# Tuning an antibody against a DUF5666 protein

The starting design is an antibody Fv that sits against loops, bits of strand and a short helix of its target, a DUF5666 domain-containing protein from Alphaproteobacteria. All structures and outcomes here are computed predictions, not measurements.

Target: MKLSTALFTSALAIGLAFGFTALPTGTAEAGEVKGKIESTKKEGRQIKIGGKTYFISGSRTNVCIKGTCDADRAELKVGMSCKGNTSGKKKGMEFKKVSCK

Starting design: VH: DVQLQESGPGLVKPSQSLSLTCTVTGYSITSIHRWNWIRQFPGNKLEWMGYIYSSGRTYYNPSLKSRISITRDTSKNQFFLQLNSVTTEDTATYYCAILSQPFDYWGQGTLVTVSA VL: DIVLTQSPTIMSVSPGEKVTLTCSASSSVNSGQLYWYQQKPGSSPKVWIYSASNLASGVPARFSGSGSGTSYSLTISSMEAEDAASYFCLQKYDNVYTFGGGTKLELK

Predicted starting complex, target first:
């Protein structure tokens, strides 16, 4: 279940300095990414989708290719159709999981 | 019903090259991710040597990188180990194996002794 | 260049006793890529625990795995004769595998 945690909750914060404001929990929410690989760099450590460069970590990112996970990021190729979720790392530009075919 | 079988010379002289073949049956080496060579020394310590990925890309233990080569012949469904410039410290039982889950398949191992 | 250290190198345990085997990493490793292998004399190693805590098929329920970061354990709640074997931890980081040095578990 992936719900956008944009919020219906006007919950709140642990802000200092300010009055009460509802904020989403989790500032490093995964972003949904979908598109074709336009370019790759550094043997799959970076891929470009939709004009934006995303990062793929050898230790943190689960790469799936044609339905098989724990795949080698160096096997990501230009033209593959991908979808995935980013983490909060690298300013939200690192994949937590990316699946391409 | 995947089976892996190591073959090759059991005795190699120092400074020469060690060459082994892994023959794979029951699955294509282009289908499963990683096809490994692992060795076990006298005294039971294990060392991962390297693998060839299903695409043909290779990855090696950094401690062996100057001496190791892993190649394959997809038409025979075989992959190969070459270790150059061997010394008596390379005496070990050599295994070919799949370490990817859920697949856990190892050959029976072959002893290679490096001795003058 | 992650080093996995297993202590002790040899452990002798009486039937029925609790066993804890440890695997310490020189830097943090991904628990999802942390494995334990069992090997009996004359046989090839077999995966016993994967992703730090999941038992491989056919592994008795008396086994468990735990840990994160740099510290991992394999536990046997009650030692059985058939558990006498060598146990190795293994990790993968960025396409490179590293084995621990192993612990030989003997029945006293």

Numbering is sequential along each chain, rather than following an antibody scheme. Heavy-chain R34 and light-chain Q33 and K92 gather around target D70. The heavy-chain CDR-H2 loop covers target D72 and E75, while light-chain N30 and Y93 meet target S59. Each trial mutates the parent, meaning the best design so far.

## 1. What do heavy-chain S55->N and Y59->R do?

The pair comes out far behind in the prediction. In the parent, S55 hydrogen-bonds to target E75, and Y59 both rests on and hydrogen-bonds to target D72. The variant has no reliable pose, so its contacts cannot be read.

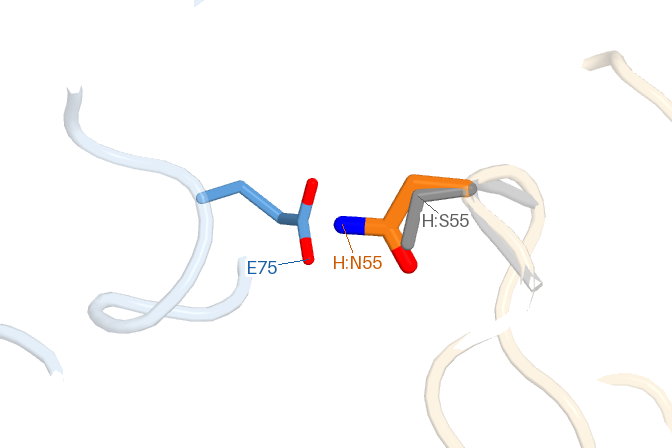
Heavy-chain S55->N is laid onto the parent's pose near target E75, with the old side chain gray, the new orange and target residues blue. Each close-up shows one of several predicted models, with close polar atoms joined by dashes; some don't hold up in repeat predictions, and the text doesn't count them.

## 2. How do heavy-chain H33->R and Y59->T fare?

They fall behind the parent. The mutations replace two rings, the histidine lying against target T68 and the tyrosine against target D72. Lost packing may matter, but the variant's placement is too uncertain to tell.

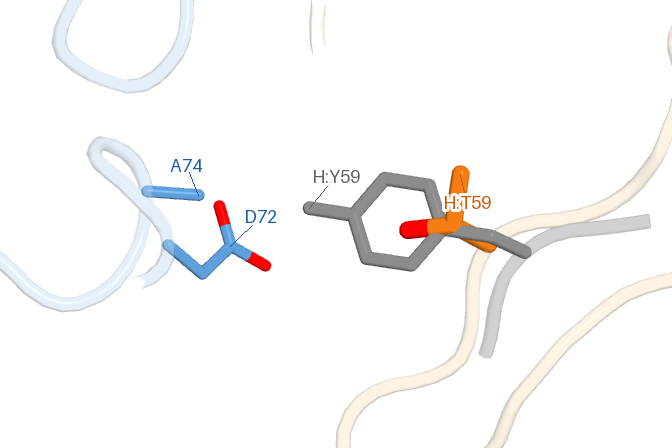
Heavy-chain Y59->T is shown with target D72 and A74.

## 3. What about heavy-chain Y59->R alone?

It comes out ahead in the prediction and becomes the parent. The tyrosine's contacts with target D72 give way to salt bridges with target E43 and D72, suggesting that a long, positive side chain suits this acidic patch. Nearby, heavy-chain Y51 gains a hydrogen bond to D72, while heavy-chain R57 gives up E43. The result also points to S55->N as the liability in trial 1.

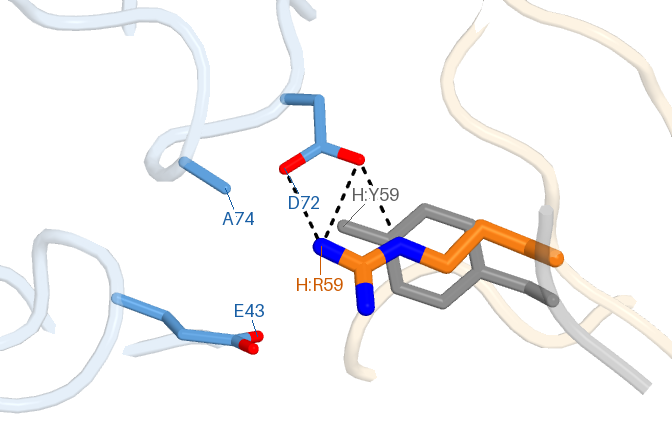
Heavy-chain Y59->R appears beside target E43, D72 and A74.

## 4. What follows from light-chain Q33->R and Y93->N?

The variant lands far behind. Q33 now only grazes target D70, whereas R33 lies against target S59 and hydrogen-bonds to the backbone of target T61. N93 still touches S59. However, the pose shifts and heavy-chain Y53 and S55 lose target E75, which may outweigh the contacts gained.

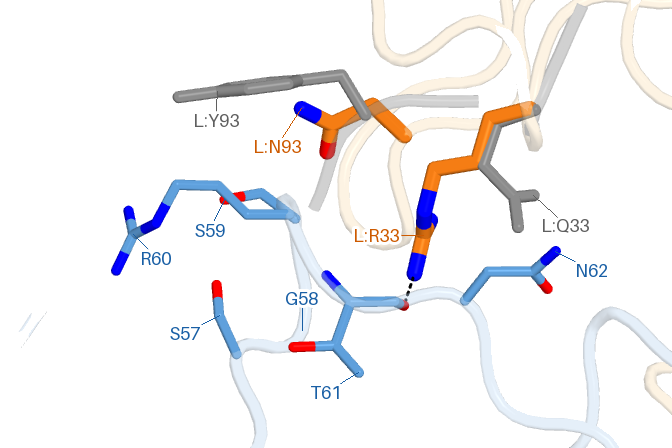
Light-chain Q33->R and Y93->N face target S57 through N62, with the parent laid onto the new pose.

## 5. Where do heavy-chain R57->E and R59->T lead?

They leave the design far behind in the prediction, without a dependable pose. The parent's arginines form salt bridges, R57 with target E75 and R59 with target E43 and D72. Removing both and placing a glutamate among those acids plausibly turns attraction into repulsion.

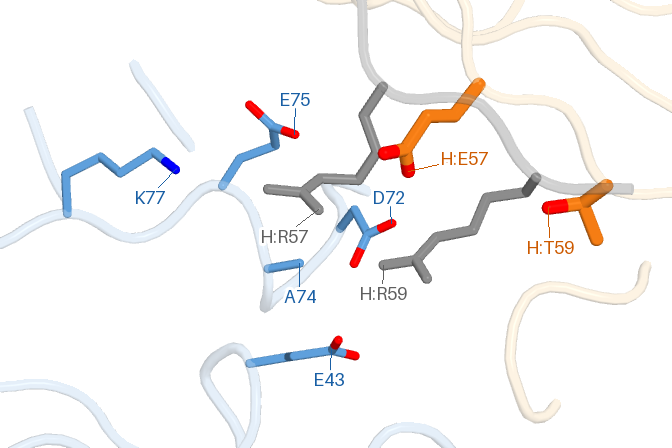
Heavy-chain R57->E and R59->T are drawn with target E43, D72, A74, E75 and K77.

## 6. How do light-chain K92->H and Y97->R compare with the parent?

They come out behind. The salt bridge to target D70 moves from position 92, where histidine hardly reaches it, to position 97, where tyrosine made only a glancing contact. Supplying the charge from another position is apparently not an equal exchange.

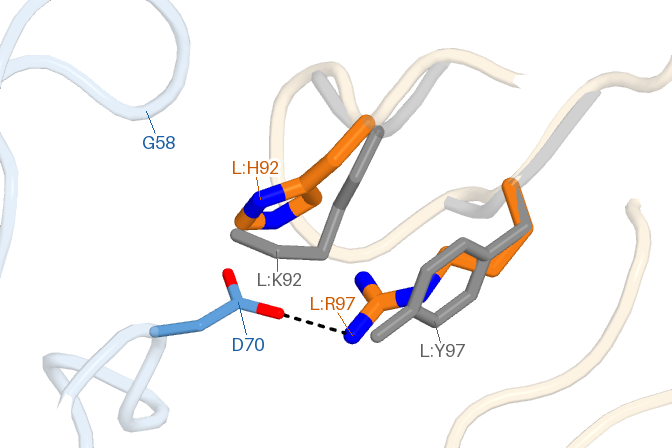
Light-chain K92->H and Y97->R sit near target G58 and D70, with the parent laid onto the new pose.

## 7. What happens with heavy-chain Y53->R and light-chain Q33->S?

The prediction puts them far behind. In the parent, Y53 lies across target D72 and E75, while Q33 merely brushes target D70. Losing the ring seems the likelier cost, but neither mutation is isolated and no trustworthy pose emerges.

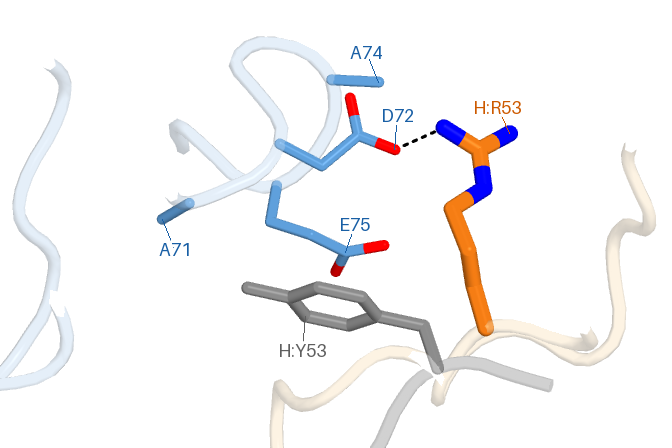
Heavy-chain Y53->R is shown with target A71, D72, A74 and E75.

## 8. What do light-chain Q33->R and N95->S change?

This variant finishes behind. R33 reaches further than glutamine, forming a salt bridge with target D70 and hydrogen bonds to the backbone of target G58 and T61. S95 keeps the hydrogen bond to target D72 but loses the packing. The pose also shifts, and heavy-chain R57 loses its backbone hydrogen bond to target A74, possibly offsetting the gains.

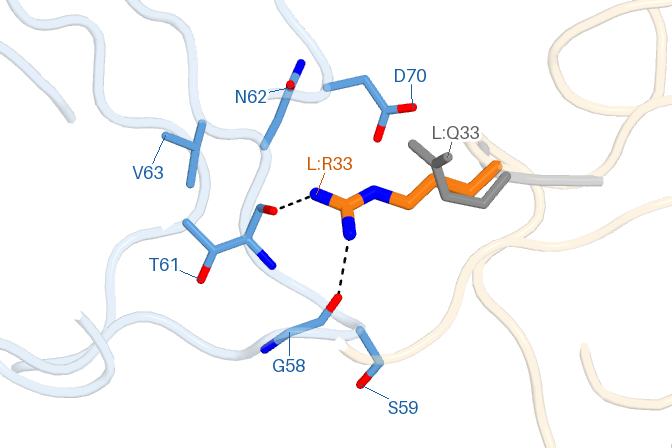
Light-chain Q33->R appears among target G58, S59, T61 and D70.

## 9. How does the design respond to light-chain K92->R and D94->S?

It drops behind in the prediction. R92 keeps the salt bridge to target D70, and both new residues hydrogen-bond to the backbone of target G58. The salt bridge from D94 to target R73 disappears, which may be the cost, although the bulkier R92 could also contribute.

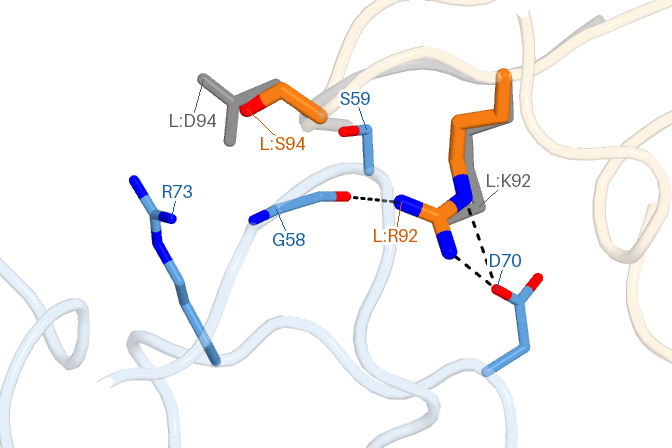
Light-chain K92->R and D94->S are drawn with target G58, S59, D70 and R73.

## 10. What comes of light-chain N30->L and D94->T?

They trail far behind, and the antibody cannot be placed with confidence. Leucine's side chain cannot make N30's hydrogen bond to the backbone of target S59, and threonine lacks D94's charge for target R73. Either loss could matter.

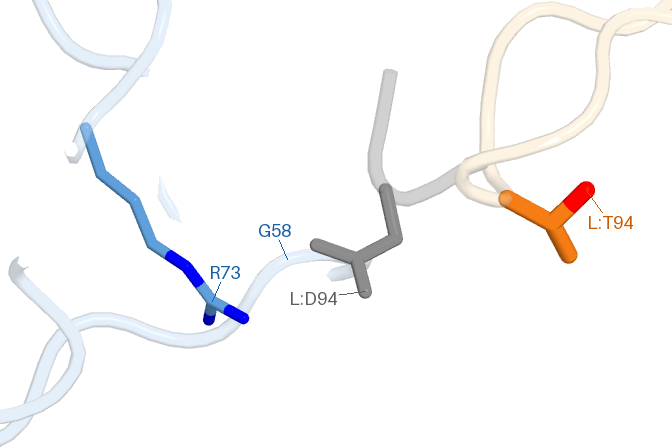
Light-chain D94->T is laid onto the parent's pose beside target G58 and R73.

## 11. What about heavy-chain R57->I with light-chain Y97->H?

The combination comes out far behind. R57 hydrogen-bonds to the backbone of target A74 and forms a salt bridge with target E75, whereas isoleucine scarcely meets either. H97 loses the tyrosine's faint contact with target D70. Together with trial 5, this suggests that heavy-chain position 57 benefits from reach and positive charge.

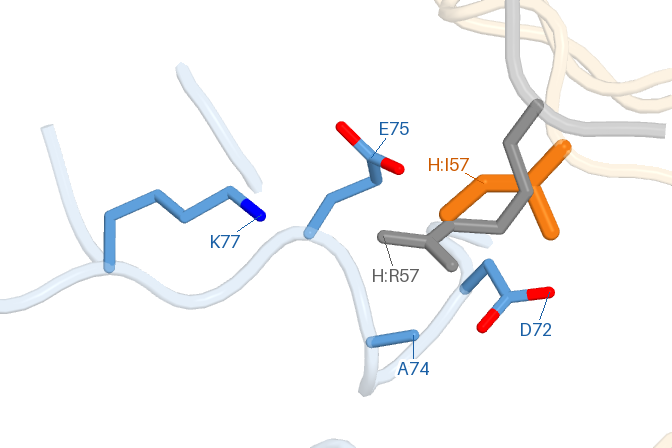
Heavy-chain R57->I is shown with target D72, A74, E75 and K77.

## 12. How does light-chain Q33->R do alone?

It ends up behind in the prediction. The arginine trades a marginal contact with target D70 for hydrogen bonds to the backbone of target G58 and T61, without a salt bridge. As in trial 8, heavy-chain R57 loses its hydrogen bond to target A74, though here it regains target E43. These mixed changes do not clearly explain the outcome.

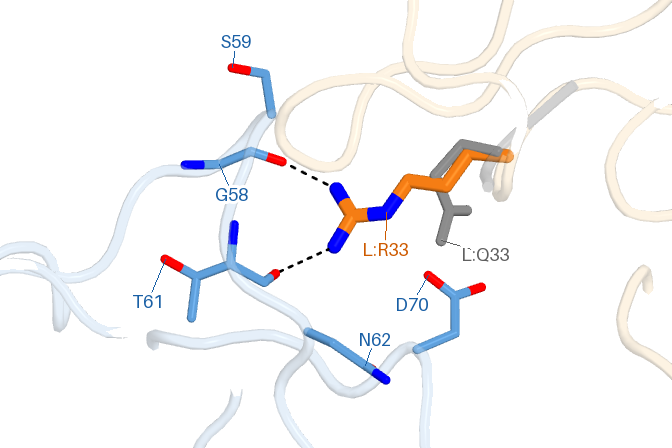
Light-chain Q33->R sits beside target G58, S59, T61, N62 and D70.

## 13. Where do heavy-chain S100->Q and light-chain N95->V lead?

They come out ahead, and both join heavy-chain R59 in the parent. S100, in CDR-H3, has no lasting target contact, but the longer glutamine hydrogen-bonds to the backbone of target C69. V95 gives up the asparagine's hydrogen bond and packing with target D72. The new backbone bond is a plausible source of the gain, but neither mutation is tested alone.

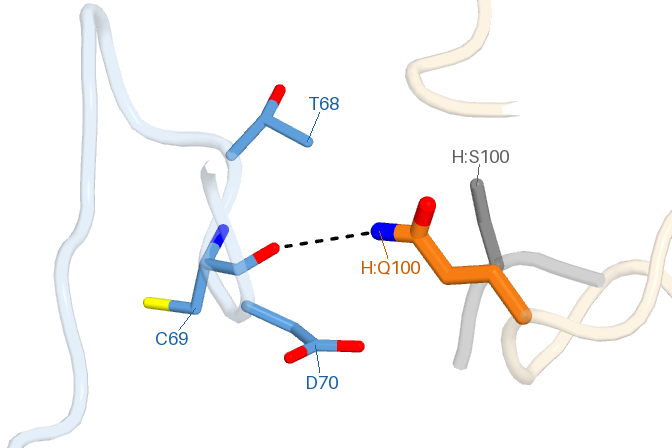
Heavy-chain S100->Q appears with target T68, C69 and D70.

## 14. What happens with heavy-chain R59->H and light-chain Q33->R?

The pair moves ahead in the prediction and is carried forward. Q33 hydrogen-bonds to target D70 in this parent; R33 lies against D70, forms a salt bridge with it and bonds to the backbone of target G58, S59 and T61. H59 surrenders the salt bridges to target E43 and D72, but heavy-chain R34 and Y51 take up D72.

Since Q33->R alone falls behind in trial 12, its value appears to depend on its surroundings, perhaps H59 or the mutations from trial 13.

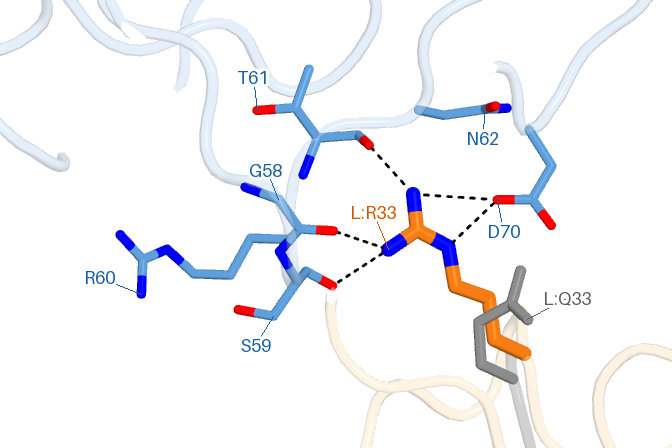
Light-chain Q33->R is drawn with target G58 through N62 and D70.

## 15. How do heavy-chain H59->R and D104->N fare?

They fall far behind. Where histidine skims target D72, the restored arginine forms a salt bridge only with target E43. Position 104 has no stable target contact before or after, so the contacts leave the drop unexplained. An indirect effect on the shape of CDR-H3 is possible.

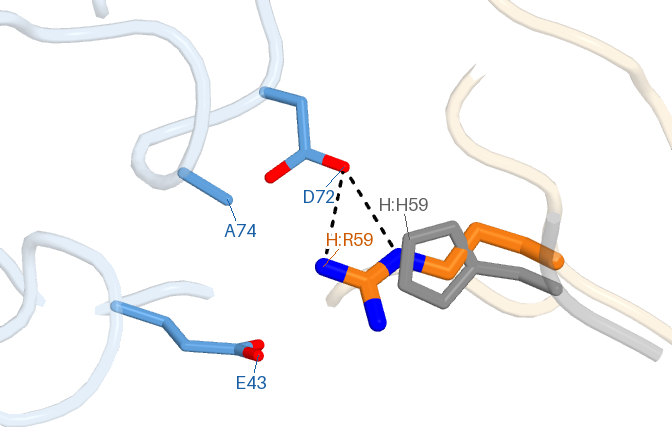
Heavy-chain H59->R is shown with target E43, D72 and A74.

## 16. What do heavy-chain P102->N and light-chain Y93->N do?

In the prediction, they finish far behind. Unlike the proline, N102 brushes target G67 and C69, but N93 loses most of the tyrosine's contact with target S59. Heavy-chain R34 also loses its salt bridges to target D70 and D72. Removing a rigid proline, a broad ring or both may unsettle the central charge pairs.

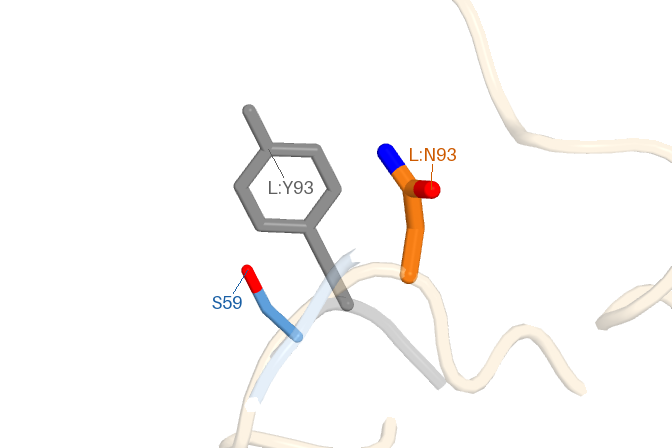
Light-chain Y93->N appears near target S59, with the parent laid onto the new pose.

## 17. What follows from heavy-chain Y51->F and light-chain Y93->Q?

This variant comes out far behind. Phenylalanine lacks the hydroxyl that bonds to target D72, and Q93 leaves target S59, where the tyrosine rested. The pose shifts, and heavy-chain Y53 and S55 lose target E75, suggesting that one or both replaced tyrosines help position the antibody.

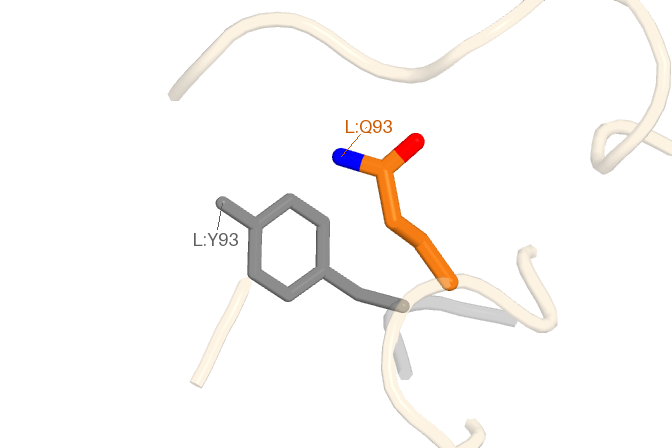
Light-chain Y93->Q is shown with the parent laid onto the new pose and no target residue close enough to draw.

## Which design stands at the end?

The design from trial 14 is best overall, far ahead of the start in the prediction, with a confidently modelled interface. It carries heavy-chain Y59->H and S100->Q and light-chain Q33->R and N95->V.

Final design: VH: DVQLQESGPGLVKPSQSLSLTCTVTGYSITSIHRWNWIRQFPGNKLEWMGYIYSSGRTHYNPSLKSRISITRDTSKNQFFLQLNSVTTEDTATYYCAILQQPFDYWGQGTLVTVSA VL: DIVLTQSPTIMSVSPGEKVTLTCSASSSVNSGRLYWYQQKPGSSPKVWIYSASNLASGVPARFSGSGSGTSYSLTISSMEAEDAASYFCLQKYDVVYTFGGGTKLELK

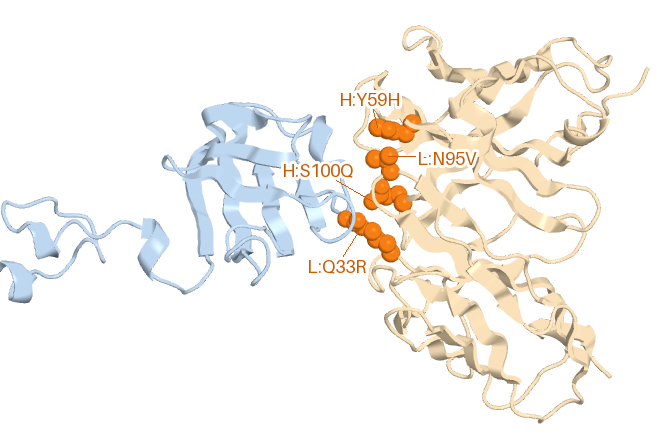
The final complex shows the target in pale blue, the antibody in pale orange and side chains that differ from the start as orange spheres.

## What does this target want from a binder?

The predictions favor well-placed positive side chains against the target's acids: heavy-chain R34 at target D70 and D72, light-chain R33 and K92 at D70, and heavy-chain R57 at target E75. They also favor hydrogen-bond donors for exposed target backbone, with heavy-chain Q100 at C69 and light-chain N30 and R33 along the G58 to T61 loop. Heavy-chain Y53 and light-chain Y93 supply aromatic packing, while heavy-chain Y51 and S55 offer hydroxyls to target D72 and E75, respectively.

The predictions disfavor replacing those packing tyrosines, removing the charge of heavy-chain R57 or swapping heavy-chain S55 for asparagine, although this evidence comes from paired mutations. Extra arginines do not simply add up: heavy-chain R59 and light-chain R33 each appear in a design that comes out ahead, yet every variant carrying both falls behind its parent.